The target is the chemotaxis protein CheW from Methanospirillum: MMETATTASEKSRKNRRKRRGTGSVVRKILARGKSGNSVQVVEFKIGKEIFAFDLFDIREVIAGEDITPIPESPPYIKGIIDLRGAITTIIDLKEILHITTNEEAAKNPRIIVLDQMVMGKKIGVLVQDVFSVSTYGSDEIERGEQTTDHTIGDVMIGVIRQHQIEDDAKEKLILWLNIKKIVENIRQNL

The starting design is a 65-residue minibinder: MKKMESVDEYIEWAKKEIKNPKIREEFIKKLEEIKGKSREELAEKVLDAFEENFAVYLIYKKFAQ

Computed backbone of the complex, before any changes:
């Protein structure tokens, strides 16, 4: 599923009207002046916020079910799953980020399974929905901490500004997170 | 909620709650390896568990003294 969506999403996003140079993307020209590198991300939801992880750090996305809770675990350890014969530890990202939300916000919960070769661990991240795989250019990204929330800011790479096709004046903000930093923070607090 | 006061209680939990027999057996084996061992005796095994499985390390940290 995820692998096929990656290819299609990569092609279509580079041709979007946000490159028209109208309105809110004018600053992107200056930000684009260097490497010109694009990034591929998986977009997901917690509460009302949209976040992203680097696609390179992700192995797959699966349904957020069949998680076996570990008694007396910290809240950010949701439990374990059996993923094709291997135990995978599931962290609850809303608890890591201290995001207040209710169970009803999780309309389509998913586990983002992290790439073991990249993380060195069998670990997955529980989120409240996964939307798409998208490619963004440097002109769409504002790197660095763009929030006063210290918890999110500590693990934030930057903010991605996505222009809505229907209305160029509207922007969707995507909080781009450093999943390696998140996992290391968990390791240090265990 | 359920209060866990020993590694044996986690072994009983694993027998009851982990559905895949191969994974259940491996998890229980790791828990039995930490039971009754000093921190020094577990140094290598702790590193192995941490590299492969946060869940085992979590339980180890609770009882390894």
């Amino acid at each position: 599923m995820m692998e096929t969506a990656t290819t299609a999403s990569e092609k279509s996003r580079k041709n979007r009207r946000k490159r028209r140079g109208t309105g809110s993307v004018v600053r992107k020209i200056l930000a684009r002046g260097k490497s010109g590198n694009s990034v591929q991300v998986v977009e997901f939801k917690i509460g009302k916020e949209i976040f992203a992880f680097d696609l390179f750090d992700i192995r797959e996305v699966i349904a957020g079910e069949d998680i076996t809770p570990i008694p007396e675990s910290p809240p950010y350890i949701k439990g374990i799953i059996d993923l094709r014969g291997a135990i995978t530890t599931i962290i609850d990202l809303k608890e890591i980020l201290h995001i207040t939300t209710n169970e009803e916000a999780a309309k389509n919960p998913r586990i983002i399974v992290l790439d073991q070769m990249v993380m060195g661990k069998k670990i997955g991240v529980l989120v409240q929905d996964v939307f798409s795989v998208s490619t963004y250019g440097s002109d769409e990204i504002e790197r660095g901490e763009q929030t006063t929330d210290h918890t999110i800011g500590d693990v934030m790479i930057g903010v991605i500004r996505q222009h809505q096709i229907e209305d160029d004046a509207k922007e969707k903000l995507i909080l781009w997170l450093n999943i390696k930093k998140i996992v290391e923070n968990i390791r240090q607090n265990l | 909620m359920k209060k866990m006061e020993s590694v044996d209680e986690y072994i009983e939990w694993a027998k009851k709650e982990i559905k895949n027999p191969k994974i259940r057996e491996e998890f229980i084996k790791k828990l039995e390896e930490i039971k009754g061992k000093s921190r020094e005796e577990l140094a290598e095994k702790v590193l192995d568990a941490f590299e492969e499985n946060f869940a085992v390390y979590l339980i180890y940290k609770k009882f390894a003294q």

The site on CheW includes a loop from Thr68 to Pro74, strand residues such as Ile80, Asp82, Ile87, Thr89 and Ile123, and a helical stretch around Ile186 and Arg187, followed by Leu190. Every structure and effect described here is a prediction, with no binding measurements behind it. Each mutant is compared with the template, meaning the best design so far.

The first mutant is Phe27→Asn, in the binder's second helix, where the ring rests against target Ile87. It is predicted to bind far worse. Asn only grazes target Ile80 and Ile87, and a short, polar amide is probably a poor cover for these hydrocarbon side chains.

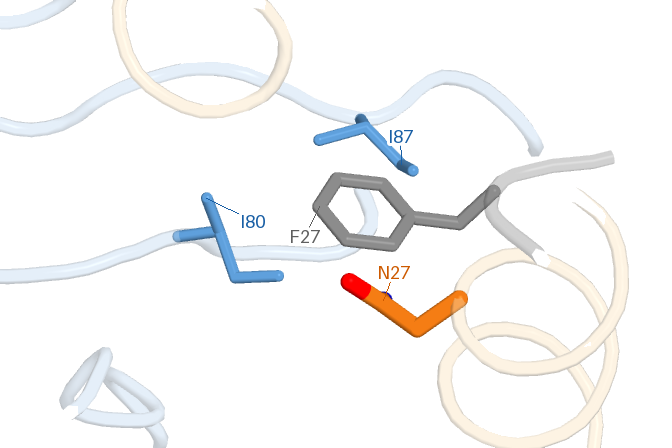
Phe27→Asn beside target Ile80 and Ile87, with the old side chain in gray, the new one in orange and target residues in blue. These views use one predicted model apiece and draw its polar contacts as dashes; the text counts only contacts that most of the models share.

Tyr10→Glu and Phe54→Tyr come together. Tyr10, in the first helix, lies against target Pro71 and hydrogen-bonds to its backbone. Phe54, in the fourth, sits among target Thr89, Lys121, Ile123, Ile186, Arg187 and Leu190. The pair is predicted to weaken binding. Tyr54 keeps those neighbours, but Glu10 has no lasting contact, and binder Met4 lets go of target Pro71 and Glu72. The looser hold on that loop could be responsible, as could a hydroxyl in a largely nonpolar pocket.

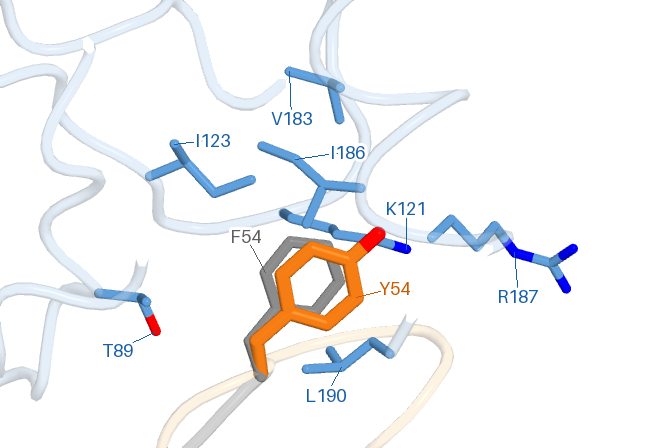
Phe54→Tyr among target Thr89, Lys121, Ile123, Ile186, Arg187 and Leu190.

Phe54→Asn changes that same pocket residue on its own, and the modelled interaction gets much weaker. Asn still reaches target Thr89 and Lys121, but not Ile123, Ile186, Arg187 or Leu190. The pocket appears to need a large hydrophobic occupant.

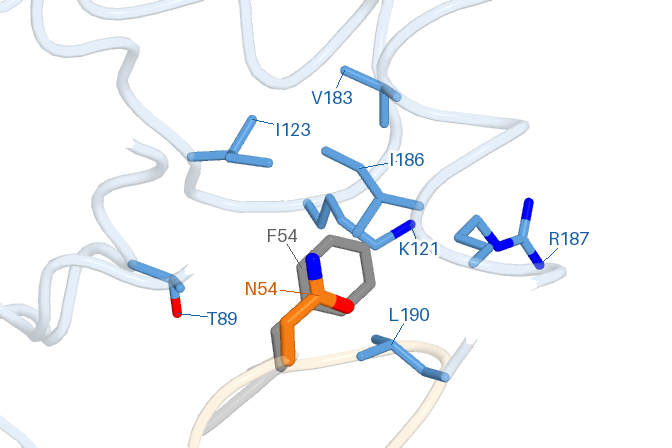
Phe54→Asn with target Thr89, Lys121, Ile123, Ile186, Arg187 and Leu190.

Next are Glu26→Gln and Ala43→Leu, in the second and third helices, where neither original residue has a steady target contact. Predicted binding stays about the same. Gln26 hydrogen-bonds to the backbone of target Gly85, while Leu43 stays off the interface. An exposed hydrogen bond may gain little because it only replaces one with water.

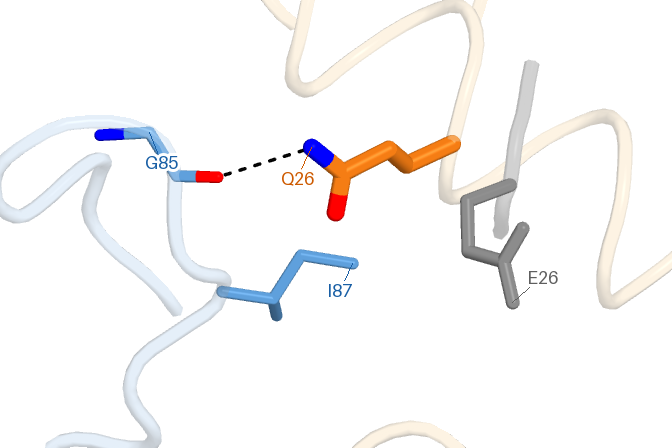
Glu26→Gln near target Gly85 and Ile87.

Glu51→Gly removes a third-helix side chain that just brushes target Gly120 and Lys121. This mutant underperforms in silico. Gly brushes the same residues, and binder Glu52 even gains a backbone hydrogen bond to target Lys122, so the contacts don't explain the loss. Glycine may make the helix less stable.

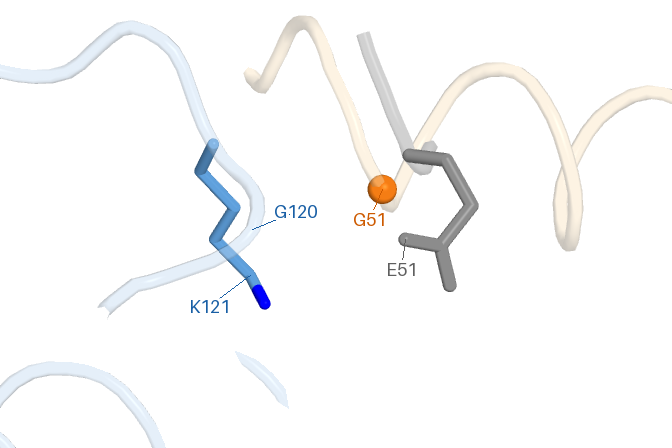
Glu51→Gly beside target Gly120 and Lys121.

Ile23→Leu alters a second-helix residue lying against target Asp82, Gly85 and Ile87. It is predicted to strengthen binding greatly and becomes the template. Leu keeps Asp82 and Ile87 and trades Gly85 for Ile80 and Ile81. The binder also shifts: Ala55 settles onto target Thr89 and Glu52 makes a backbone hydrogen bond to target Lys122, while Trp13 and Asn20 lose hydrogen bonds. Leucine branches farther from the backbone than isoleucine, which probably fits this hydrophobic strand surface better.

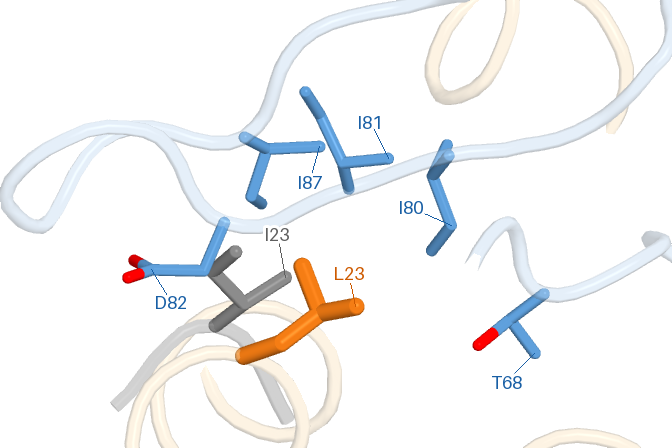
Ile23→Leu near target Ile80, Ile81, Asp82 and Ile87, with the old binder laid onto the new pose.

Glu26→Met is paired with Phe50→Ala. Glu26 now leans on target Ile87, while Phe50, in the third helix, touches target Arg187 and makes a backbone hydrogen bond to Lys121. The mutant outperforms in silico, so both substitutions enter the template. Met26 spreads across target Asp82, Gly85, Ala86 and Ile87, and Ala50 hardly reaches Lys121. Extra nonpolar cover, with one less negative charge near Asp82, is a plausible reason, though neither substitution is tested alone.

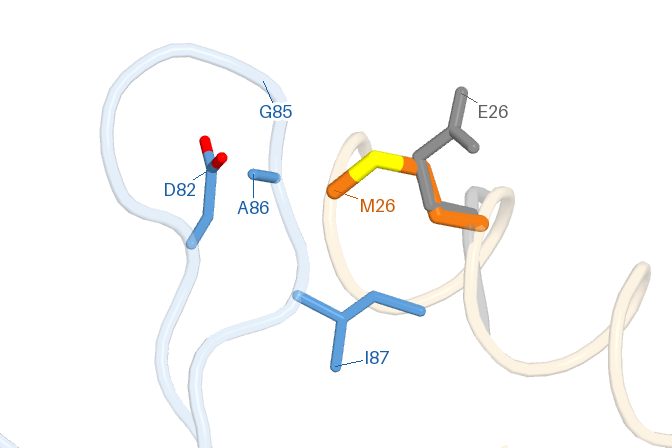
Glu26→Met with target Asp82, Gly85, Ala86 and Ile87.

Glu51→Ile and Glu52→Ala replace neighbours in the third helix. Glu51 skims target Gly120 and Lys121, and Glu52 shares a backbone hydrogen bond with target Lys122. Together they are predicted to bind worse. Both new residues make only glancing contact, the hydrogen bond is gone, and binder Ala55 and Ile59 leave target Thr89 and Ile70. Losing acidic residues near the target's lysines may matter, which would also fit Glu51→Gly.

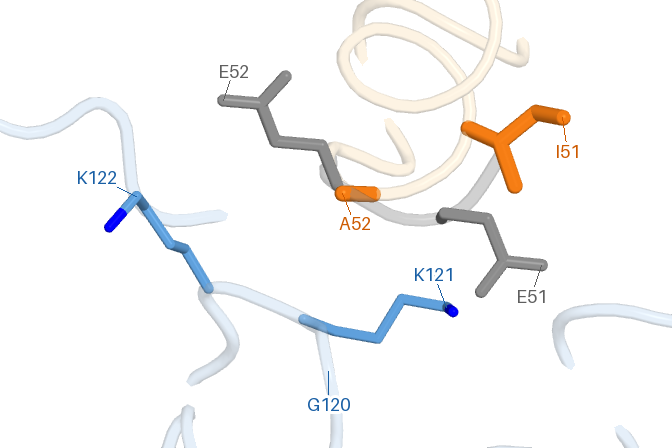
Glu51→Ile and Glu52→Ala near target Gly120, Lys121 and Lys122.

Leu23→Lys puts a positive charge where the template touches target Ile80, Ile81, Asp82 and Ile87. Binding is predicted to weaken sharply. Lys contacts Gly85 and Ile87 and makes no salt bridge with Asp82, while binder Met26 loses most of its partners. The charge likely resists burial and pushes the binder into a different pose.

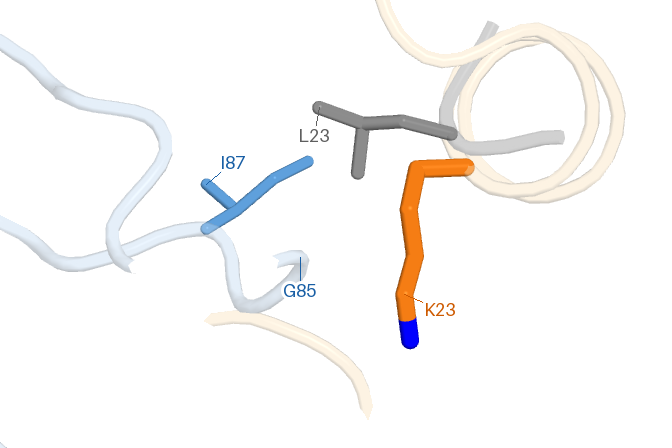
Leu23→Lys beside target Gly85 and Ile87, with the old binder laid onto the new pose.

Ala55→Leu enlarges a fourth-helix residue that sits against target Thr89 and hydrogen-bonds to it through the backbone. The modelled interaction gets weaker. Leu reaches target Ile70, Ile77 and Ile80 but gives up Thr89 entirely, and binder Phe27 comes off target Ile87. The added hydrophobic contact apparently fails to make up for what it displaces.

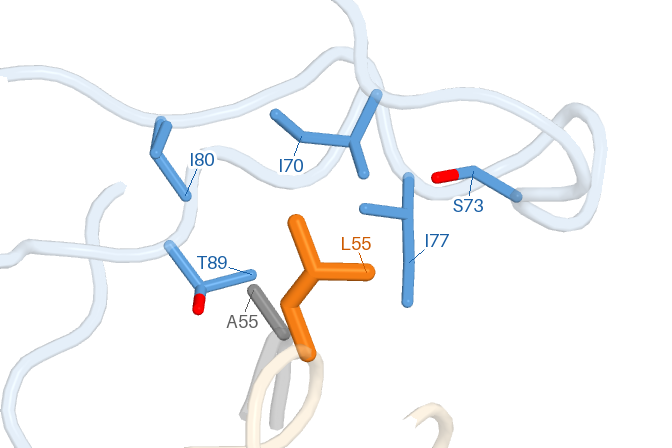
Ala55→Leu among target Ile70, Ser73, Ile77, Ile80 and Thr89.

In the mutant with Tyr10→His and Ile18→Val, the original tyrosine holds target Pro71, and the isoleucine, in a binder loop, lightly touches target Thr68 and Ile80. It is predicted to bind worse. Val18 rests on Thr68, but His10 finds no stable partner, and binder Trp13 and Leu23 lose target Ile70 and Ile87. Histidine may be too short to replace tyrosine, although Val18 could share the blame.

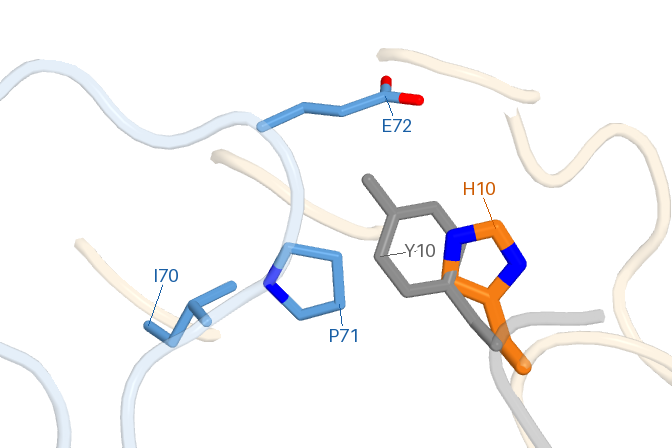
Tyr10→His near target Ile70, Pro71 and Glu72.

Phe27→Met and Tyr57→Ala remove two rings, the first lying on target Ile80 and Ile87, the second, in the fourth helix, on target Leu190. In silico, the mutant performs about as well as the template, which stays in place. Met27 retains Ile87, and Ala57 scarcely meets Leu190. Set beside Phe27→Asn, this suggests that position 27 needs hydrophobic bulk more than an aromatic ring, and that Tyr57 adds little.

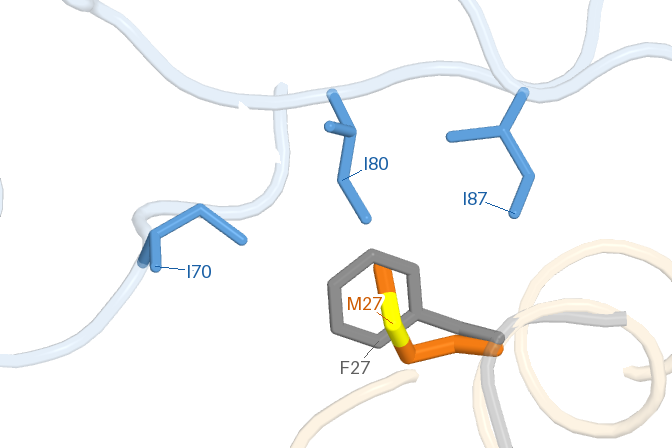
Phe27→Met with target Ile70, Ile80 and Ile87.

Tyr10→Ala and Phe54→Ala trim the residue on target Pro71 and the one in the Ile123 and Ile186 pocket, which by now also touches target Val183. The modelled interaction becomes far weaker. Ala10 has no steady contact, Ala54 keeps only Thr89, and binder Met4 loses its hydrogen bond to target Glu72. Given Phe54→Asn, the emptied pocket could account for much of this.

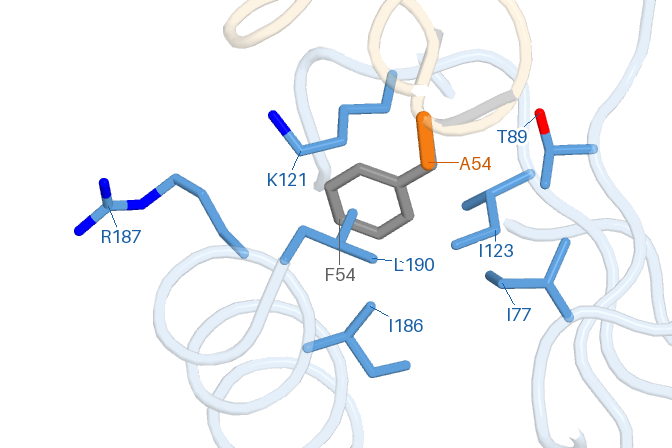
Phe54→Ala with target Thr89, Lys121, Ile123, Ile186, Arg187 and Leu190.

Lys2→Glu accompanies Ala55→Ile. Lys2, in the binder's opening loop, only grazes target Pro71 and Glu72, while Ala55 sits on target Thr89. Predicted binding is essentially unchanged, and neither substitution is kept. Glu2 remains peripheral. Ile55 reaches target Ile70, Ile77 and Ile80 as Leu did, but preserves both the packing and the backbone hydrogen bond with Thr89, which may be why it is tolerated.

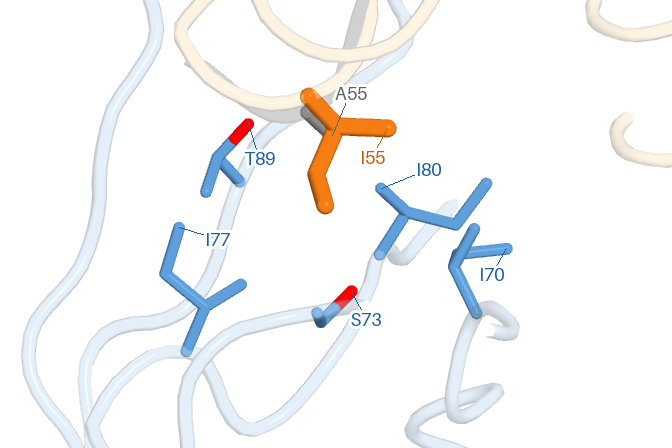
Ala55→Ile among target Ile70, Ser73, Ile77, Ile80 and Thr89.

Leu23→Glu and Ala55→Ser place polar groups where the template meets the target's Ile80 to Ile87 patch and Thr89, respectively. This mutant underperforms by a wide margin in silico. Ser55 keeps the backbone hydrogen bond to Thr89 and adds one from its side chain. Glu23, however, moves to target Gly85, Ala86 and Ile87, and binder Met26 loses the same partners as with Lys23. That resemblance points to the charge at position 23, though serine's share is unknown.

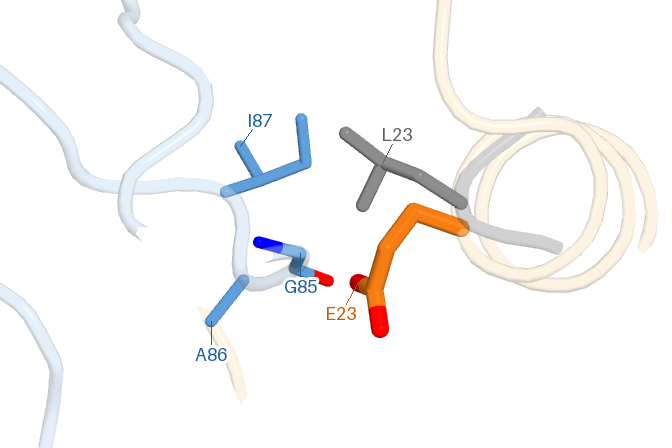
Leu23→Glu near target Gly85, Ala86 and Ile87, with the old binder laid onto the new pose.

The best design carries Ile23→Leu, Glu26→Met and Phe50→Ala, and is predicted to bind far better than the start: MKKMESVDEYIEWAKKEIKNPKLREMFIKKLEEIKGKSREELAEKVLDAAEENFAVYLIYKKFAQ

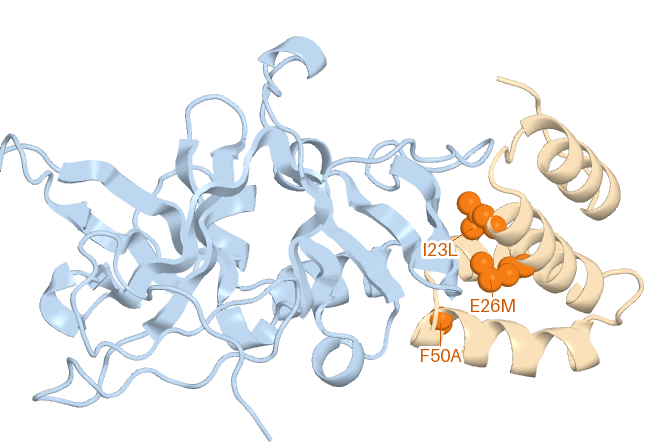
The final complex, with the target in pale blue, the binder in pale orange and the side chains that differ from the start as orange spheres.

For this target, the predictions favor hydrophobic cover in two places. The strand surface around CheW Ile80 and Ile87 wants leucine at binder position 23 and a sizeable nonpolar residue at 27, and probably benefits from methionine at 26. The pocket lined by CheW Ile123, Val183, Ile186 and Leu190 wants a large hydrophobic side chain at 54, with phenylalanine the best tried.

Around these, the models favor keeping binder Tyr10 on target Pro71 (though it is only ever changed in pairs), the glutamates at 51 and 52, and a residue at 55 that preserves the backbone hydrogen bond to target Thr89. The rings at 50 and 57 look dispensable. Avoid either charge at 23, small or polar residues at 27 and 54, glycine at 51, and added bulk that displaces existing contacts.